# Antibody substitutions against a RelE/ParE family toxin

Phe67 places an aromatic ring among the acidic residues Asp69, Glu70, Glu74 and Glu76 of the target, a bacterial RelE/ParE family toxin from a type II toxin-antitoxin system. The site also includes a helix bearing Lys9 and Arg12, and a loop around His48.

Target sequence: MSYQIIFDKTIRHQIRCLPAHIKTIAKQQIALLSDNPRPQKSKELTGHPNYYRMWLGANHRLVWHIFDDEKAIEIEYVGPK

Starting antibody Fv: VH: QVQLQESGPGLVKPSETLSLTCTVSGFSVSSHKGHWVRQAPGKGLEWLGVIFLGGRTYYNTPFTSRLTISVDTSKNQFSLKLSSVTAADTAVYYCARGHRNALDHWGQGTLVTVSS VL: EIVLTQSPDFQSVTPKEKVTITCRASQSVRKALHWYQQKPDQSPKLLIKHASTLQSGIPSRFSGSGSGTDFTLTINSLEAEDAATYYCQQSDDRPWTFGQGTKLEIK

Predicted structure:
């Protein structure tokens, strides 16, 4: 079952301001979360249940919050580490 | 069961700092965003600000110089400080939980009166 | 900042009638629009999230619709307990904002 991906205007702006190579990776990884909310390269943030992060290249990261009961993912941060 | 409860002094003198604490149960302050909303007597709802994962905050424009929202994960609390208050800051203050960008649970509210 | 304008400001209604409240945003908020009910001397309660999703525990007589700038809250068959003030709220652009409120009273 696919998860709905949710992000606000601030997150849309963060994505637009990424370097072109990183923006392509970010869009790709965010789309894949819909079918795989916990990819192998992700890690749950210590002390923050159901918050996950992954690296986008060497200097950037993606952070999201998973709501399994509602089949939804909220993007929390996309940007420099 | 998710619950939020505001606490703090109900009377604050002009020019002083209004300080409130929201104590939560049924969820961790580290798992959801905490919001503050106020309502002046007979008026509508006014969003004050939010505290995010990692302690980052965003404040409504009129309050950026006076408002501080903080979190204490060990006590499962988040707090509001509003400095330099006037009679215009008299309101019922609510804490609320953000869930999928909606405010799905609210405290009962606490009236704070700024004596003029 | 996004201004939300509700209509009407006030409505006196008869039980069992259909009630429609609108919320208009000054710019698109896509579907990031939520509805709250506030009864006298109570805190607000979430009714509808993301334009049309009914919050758990809310009676099915409540529904929401809309996207972009124009949104509607509908109470299909009003009950006496629905006398309250209703607010819309957007979460697409910071700062988050509320509409000015719509007060429903029972005749």
């Amino acid at each position: 079952m696919s998860y709905q991906i949710i992000f606000d205007k601030t997150i849309r702006h963060q994505i637009r301001c990424l370097p072109a190579h990183i923006k392509t990776i970010a869009k790709q990884q965010i789309a894949l979360l819909s079918d795989n909310p916990r990819p192998q390269k992700s890690k749950e943030l210590t002390g923050h249940p159901n918050y996950y992060r992954m690296w986008l290249g060497a200097n950037h990261r993606l952070v999201w919050h998973i709501f399994d009961d509602e089949k939804a993912i909220e993007i929390e941060y996309v940007g420099p580490k | 069961q998710v619950q939020l409860q505001e606490s703090g002094p109900g009377l604050v003198k002009p020019s002083e700092t209004l300080s409130l604490t929201c104590t939560v149960s049924g969820f961790s302050v580290s798992s959801h965003k905490g919001h503050w909303v106020r309502q002046a007597p007979g008026k509508g709802l006014e969003w004050l600000g939010v505290i995010f994962l990692g302690g980052r905050t965003y404040y409504n424009t009129p309050f950026t110089s006076r408002l501080t929202i903080s979190v204490d994960t060990s006590k499962n609390q988040f707090s509001l400080k509003l400095s330099s208050v006037t009679a215009a800051d008299t309101a019922v203050y609510y804490c609320a939980r953000g869930h999928r960008n909606a405010l799905d649970h609210w405290g009962q509210g606490t009236l704070v009166t700024v004596s003029s | 900042e996004i201004v939300l304008t509700q209509s009407p400001d006030f409505q006196s209604v008869t039980p069992k009638e259909k009630v429609t409240i609108t919320c208009r945003a000054s710019q698109s908020v896509r579907k990031a629009l939520h509805w709250y009910q506030q009864k006298p001397d109570q805190s607000p309660k979430l009714l509808i999230k993301h334009a049309s999703t009914l919050q758990s525990g809310i009676p099915s007589r409540f529904s929401g619709s809309g996207s972009g700038t124009d949104f509607t809250l509908t109470i299909n068959s009003l009950e006496a307990e629905d006398a309250a003030t209703y607010y819309c709220q957007q979460s697409d652009d910071r700062p988050w904002t509320f509409g000015q409120g719509t007060k429903l009273e029972i005749k």

All structures and binding outcomes here are computed, and none is measured. Numbering is sequential along each chain. Antibody residues are labelled heavy or light, and unlabelled residues belong to the target. Each step is compared with the current lead, the best design so far.

## Step 1: heavy asparagine 101 to methionine

With methionine here, the antibody is more likely to bind, by the model, and becomes the current lead. The CDR-H3 asparagine hydrogen-bonds to target Glu74, whereas methionine lies against Ile6, Phe7, Asp8 and Glu74. Broader packing by a flexible, nonpolar side chain probably outweighs the lost bond.

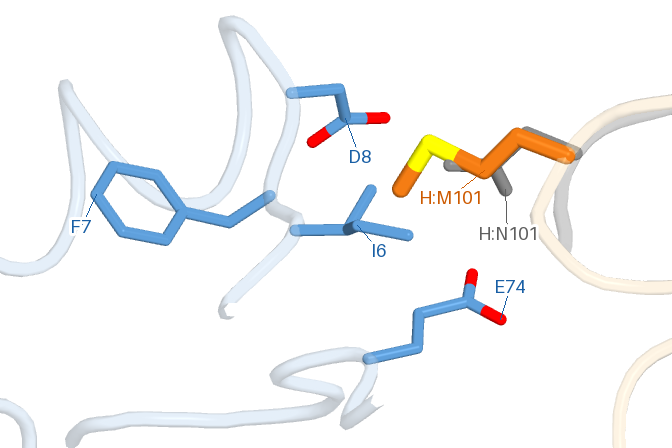
Heavy asparagine 101 (gray) to methionine (orange), with target Ile6, Phe7, Asp8 and Glu74 (blue). The close-ups each come from a single predicted structure, whose polar contacts are dashed; only those that persist from model to model count as bonds in the text.

## Step 2: light aspartate 93 to glutamate

Glutamate is predicted to be tolerated, leaving the current lead unchanged. Either acid in this CDR-L3 position rests against target Lys9 and forms a salt bridge, so length seems to matter little.

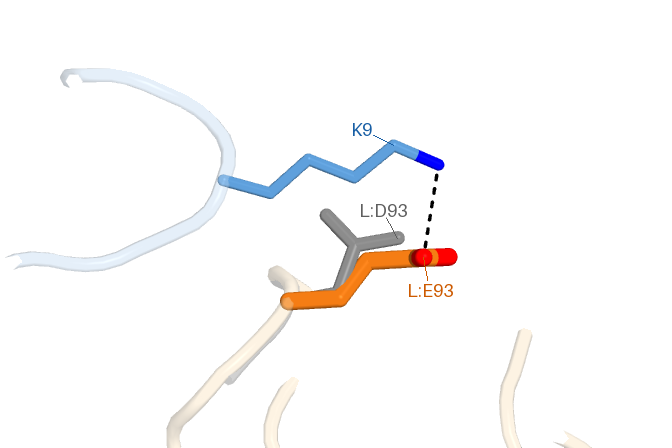
Light aspartate 93 to glutamate, with target Lys9.

## Step 3: heavy serine 30 to leucine, heavy histidine 99 to tyrosine, light aspartate 92 to lysine

This combination is far inferior by the score. In CDR-H1, heavy Leu30 replaces hydrogen bonds to target Gly47 and His48 with packing. In CDR-H3, heavy Tyr99 stays against Phe67 but bonds to Asp69 instead of Glu70. Light Lys92 loses a backbone bond to Lys9 and turns a salt bridge with Arg12 into a meeting of positive charges. Repulsion is a plausible cause, although no substitution is isolated.

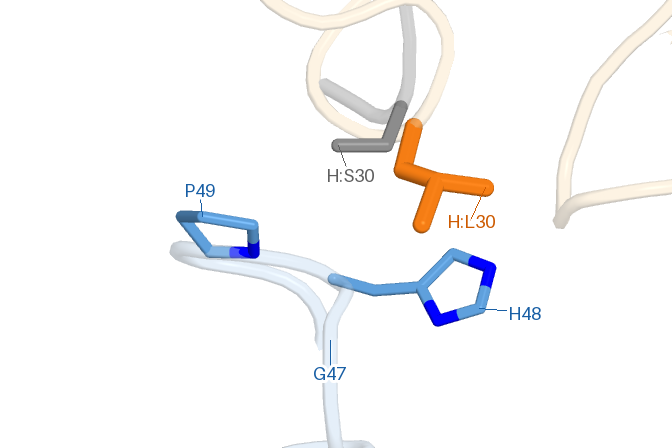
Heavy serine 30 to leucine, with target Gly47, His48 and Pro49.

## Step 4: heavy histidine 99 to asparagine, light histidine 50 to isoleucine, light aspartate 92 to arginine

Together these substitutions are predicted to be severely damaging. In the current lead, heavy His99 engages target Phe67 and Glu70, light His50 in CDR-L2 touches Ile6, and light Asp92 holds Lys9 and Arg12. The model cannot place the variant reliably, so repulsion from Arg12 remains a guess.

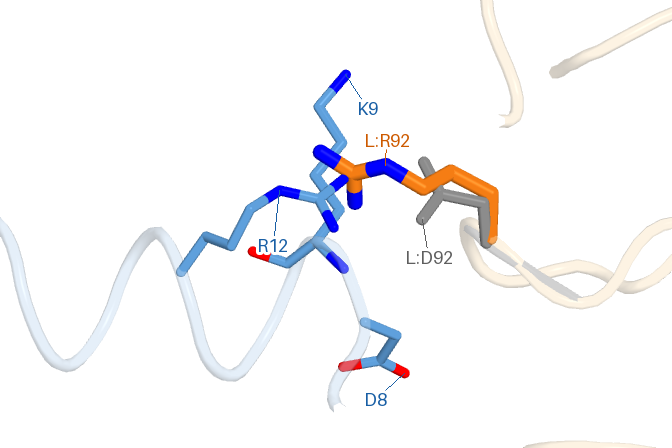
Light aspartate 92 to arginine, overlaid on the earlier pose, with target Asp8, Lys9 and Arg12.

## Step 5: heavy serine 31 to leucine

By the model, leucine makes the antibody less likely to bind. It gains packing against target His48 and Pro49, but its backbone hydrogen bond moves from His65 to Tyr51, and heavy Ser30 loses its bond to Gly47. The extra bulk may shift how CDR-H1 sits.

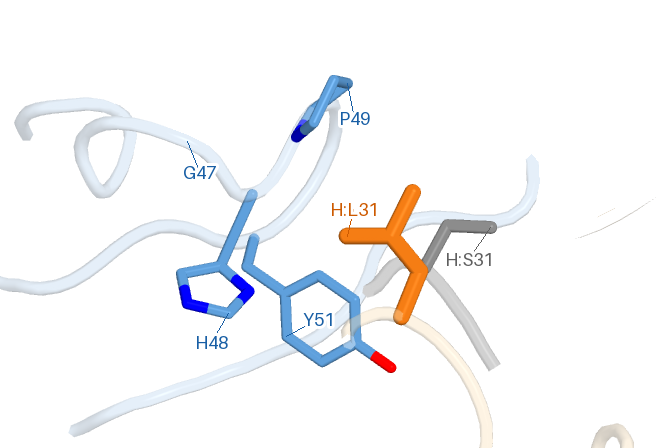
Heavy serine 31 to leucine, with target Gly47, His48, Pro49 and Tyr51.

## Step 6: light glutamine 55 to methionine

The methionine variant is about level by the score and is not kept. Neither CDR-L2 side chain makes steady contact with the target. Elsewhere, heavy Met101 leaves Phe7 and light Asp93 loses its salt bridge to Lys9, without evident cost.

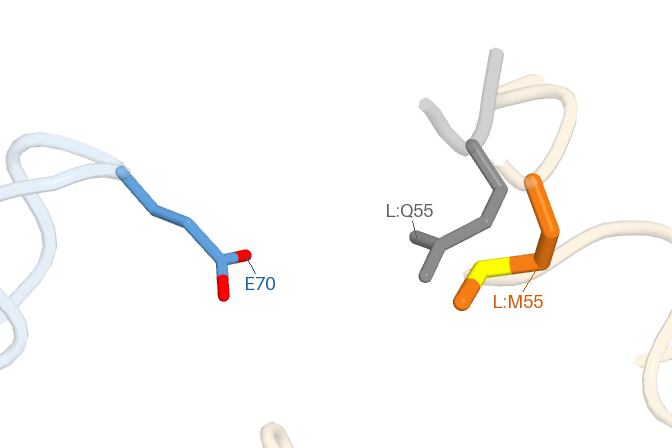
Light glutamine 55 to methionine, with target Glu70.

## Step 7: light aspartate 92 to glutamate

The longer acid is predicted to be tolerated, and the current lead stands. Both the backbone hydrogen bond with target Lys9 and the salt bridge with Arg12 survive, as suits a substitution that conserves charge.

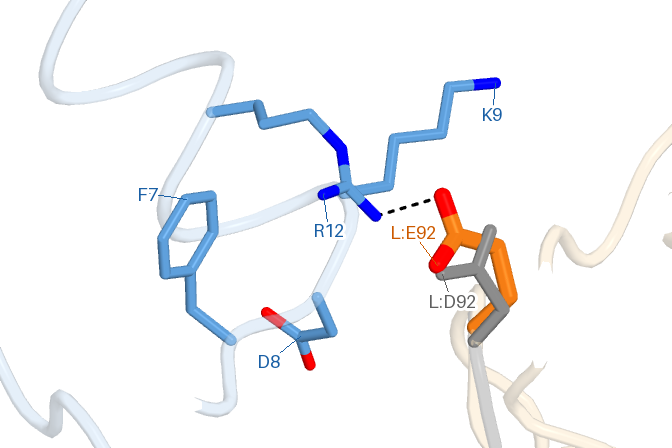
Light aspartate 92 to glutamate, with target Phe7, Asp8, Lys9 and Arg12.

## Step 8: heavy valine 29 to isoleucine, light glutamine 55 to glutamate, light aspartate 92 to phenylalanine

By the score, this trio is inferior. The first two positions have no steady target contact before or after. Light Phe92 keeps the backbone bond to Lys9 and leans on that residue, but gives up the Arg12 salt bridge. Heavy Lys33 also loses its bridge to Glu74. Lost charge pairing may be responsible, though the substitutions cannot be judged separately.

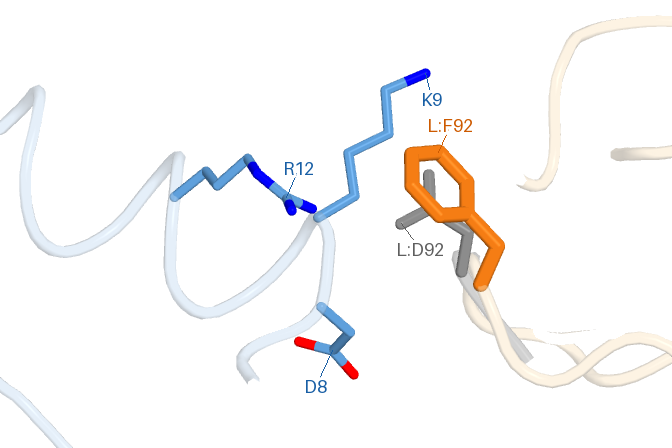
Light aspartate 92 to phenylalanine, with target Asp8, Lys9 and Arg12.

## Step 9: heavy glycine 98 to glutamate

Glutamate is predicted to be advantageous and joins heavy Met101 in the current lead. The CDR-H3 glycine has no steady target contact, and its replacement sits near Glu74, a normally unfavorable pairing. Meanwhile, heavy Arg100 takes over the Glu74 salt bridge from heavy Lys33, light Arg94 gains a hydrogen bond to Thr10, and heavy Met101 leaves Ile6 and Phe7. These contacts do not clearly explain the gain.

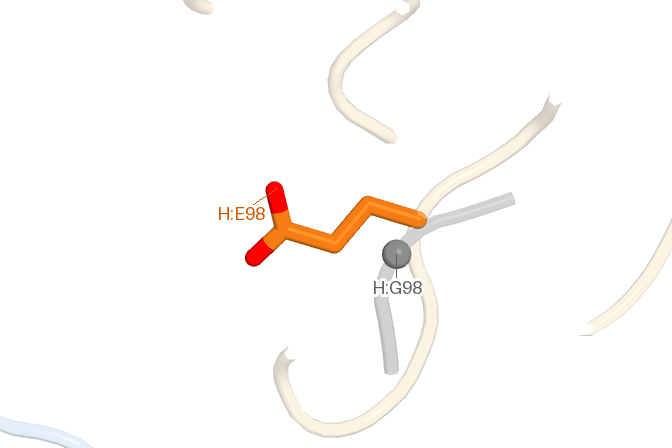
Heavy glycine 98 to glutamate, with no target residue close enough to draw.

## Step 10: light arginine 94 to histidine

The histidine variant is about as likely to bind, by the model, and is not carried forward. The CDR-L3 arginine hydrogen-bonds to target Thr10, while histidine only grazes Asp8 and Thr10, suggesting that the bond contributes little.

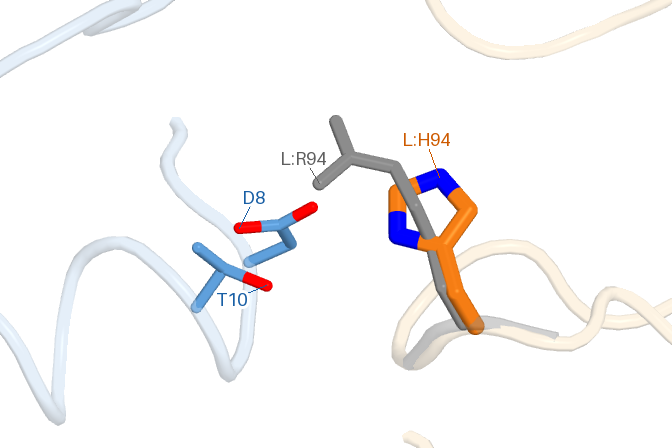
Light arginine 94 to histidine, with target Asp8 and Thr10.

## Step 11: light aspartate 93 to isoleucine

Isoleucine leaves the antibody far less likely to bind, by the model. It still touches target Lys9 but cannot form a salt bridge, and contacts gained elsewhere do not compensate. Since glutamate is tolerated here, as is the loss of the bridge in step 6, a nearby negative charge may matter more than exact geometry.

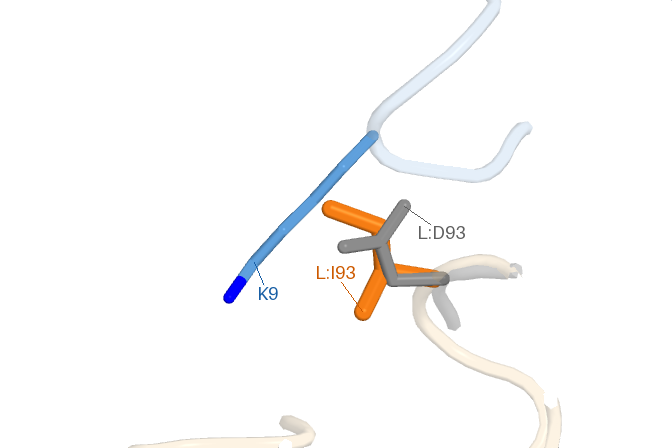
Light aspartate 93 to isoleucine, with target Lys9.

## Step 12: heavy arginine 100 to glutamate

This charge reversal is predicted to be strongly damaging. The CDR-H3 side chain still lies against target Phe67, Glu70 and Ala72, but its salt bridges to Glu70 and Glu74 disappear. An acid now sits beside Glu70 and probably repels it.

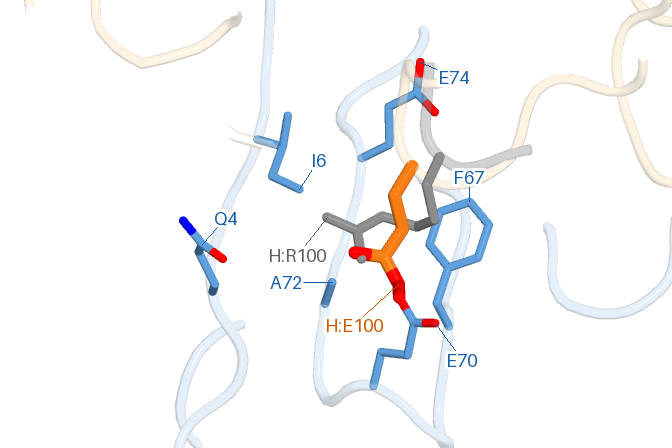
Heavy arginine 100 to glutamate, with target Phe67, Glu70, Ala72 and Glu74.

## Step 13: heavy methionine 101 to asparagine

Returning to asparagine is inferior by the score. The hydrogen bond to target Glu74 comes back at the expense of packing against Asp8 and Glu74. As in step 1, packing appears to be worth more.

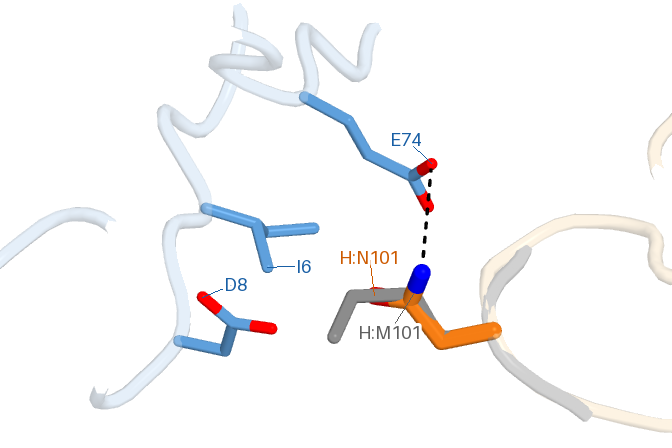
Heavy methionine 101 to asparagine, with target Ile6, Asp8 and Glu74.

## Step 14: heavy glycine 54 to phenylalanine, heavy glycine 55 to serine, heavy arginine 100 to threonine

This variant is superior by the score, and all three substitutions enter the current lead. In CDR-H2, where neither glycine has steady target contact, heavy Phe54 brushes Leu45 and His48 while heavy Ser55 finds no lasting partner. Heavy Thr100 loses arginine's salt bridges but stays against Phe67 and hydrogen-bonds to Glu70.

Elsewhere, heavy Lys33 regains Glu74 and heavy Ser31 gains contacts with Pro49 and His65. No single substitution can take the credit, but heavy position 100 apparently need not be positive in this setting.

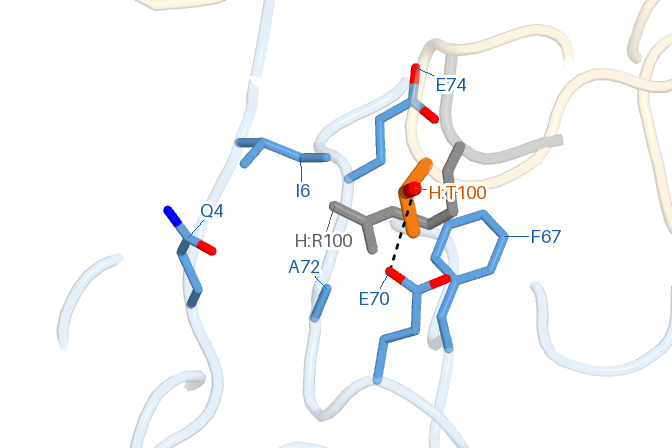
Heavy arginine 100 to threonine, with target Phe67, Glu70, Ala72 and Glu74.

## Step 15: heavy phenylalanine 54 to leucine

Leucine is predicted to be tolerated, and the current lead keeps phenylalanine. A glancing contact becomes firmer packing against target His48, but heavy Ser30 loses its hydrogen bonds to Gly47 and His48. The effects may cancel.

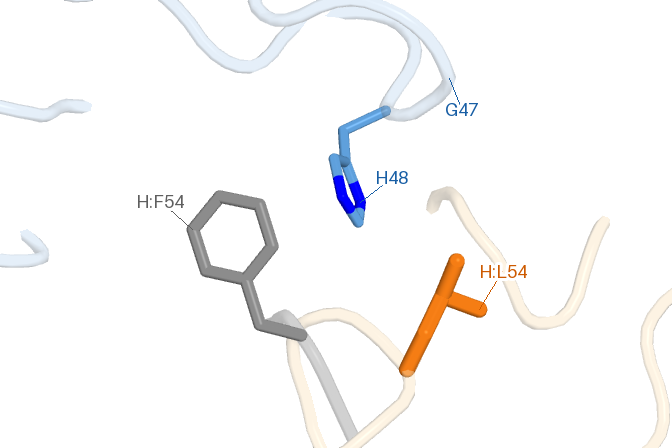
Heavy phenylalanine 54 to leucine, the old binder overlaid on the new pose, with target Gly47 and His48.

## Step 16: heavy serine 30 to valine, light lysine 49 to tyrosine, light serine 91 to asparagine

The model finds this combination less likely to bind. Heavy Val30 keeps the backbone bond to target His48 but has no hydroxyl to offer Gly47. In the framework, light Tyr49 reduces a salt bridge with Glu70 to a faint touch. Light position 91, in CDR-L3, only skims Asp8 either way. Either lost polar contact could contribute.

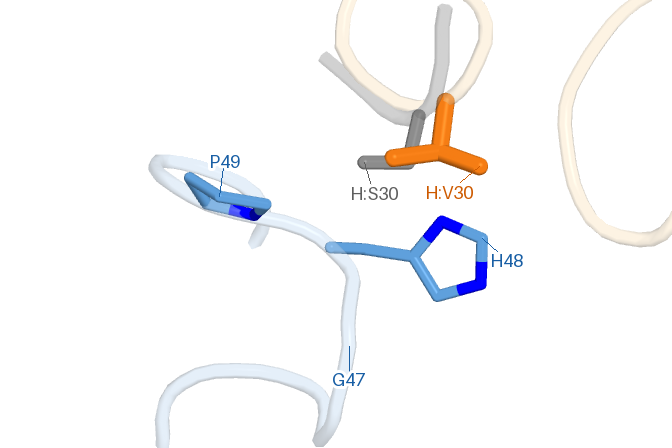
Heavy serine 30 to valine, with target Gly47, His48 and Pro49.

## The final design

The best design comes from step 14 and is far superior to the start by the score. It carries Phe54, Ser55, Glu98, Thr100 and Met101, all on the heavy chain.

Final sequence: VH: QVQLQESGPGLVKPSETLSLTCTVSGFSVSSHKGHWVRQAPGKGLEWLGVIFLFSRTYYNTPFTSRLTISVDTSKNQFSLKLSSVTAADTAVYYCAREHTMALDHWGQGTLVTVSS VL: EIVLTQSPDFQSVTPKEKVTITCRASQSVRKALHWYQQKPDQSPKLLIKHASTLQSGIPSRFSGSGSGTDFTLTINSLEAEDAATYYCQQSDDRPWTFGQGTKLEIK

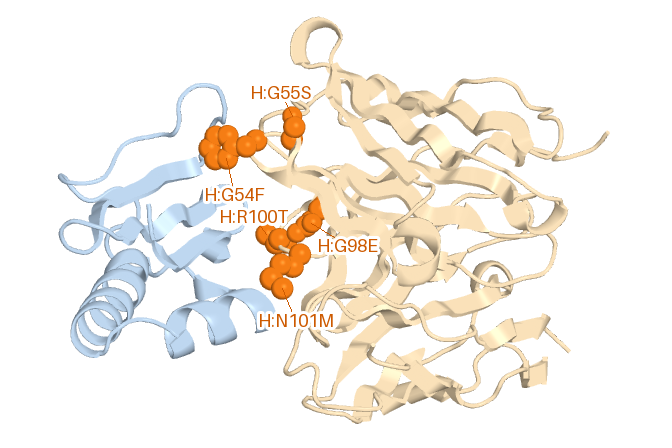
The final complex, with the target pale blue, the antibody pale orange and side chains that differ from the start as orange spheres.

## What this target wants

At the target's basic helix, the predictions favor acids at light positions 92 and 93, facing Arg12 and Lys9, and either aspartate or glutamate serves. The acidic region pairs with heavy Lys33 and light Lys49, while heavy His99 and Thr100 combine packing against Phe67 with hydrogen bonds to Glu70.

Heavy position 101 favors methionine, reaching across Ile6, Phe7, Asp8 and Glu74. Heavy Glu98 is also favored, for unclear reasons. Near the His48 loop, small serines suit heavy positions 30 and 31, with heavy Leu53 supplying nonpolar packing.

The predictions argue against an acid at heavy 100, a hydrophobic replacement at light 93 and added bulk at heavy 31. Removing the acid at light 92, the serine at heavy 30 or the lysine at light 49 also looks risky, although that evidence comes only from combined substitutions.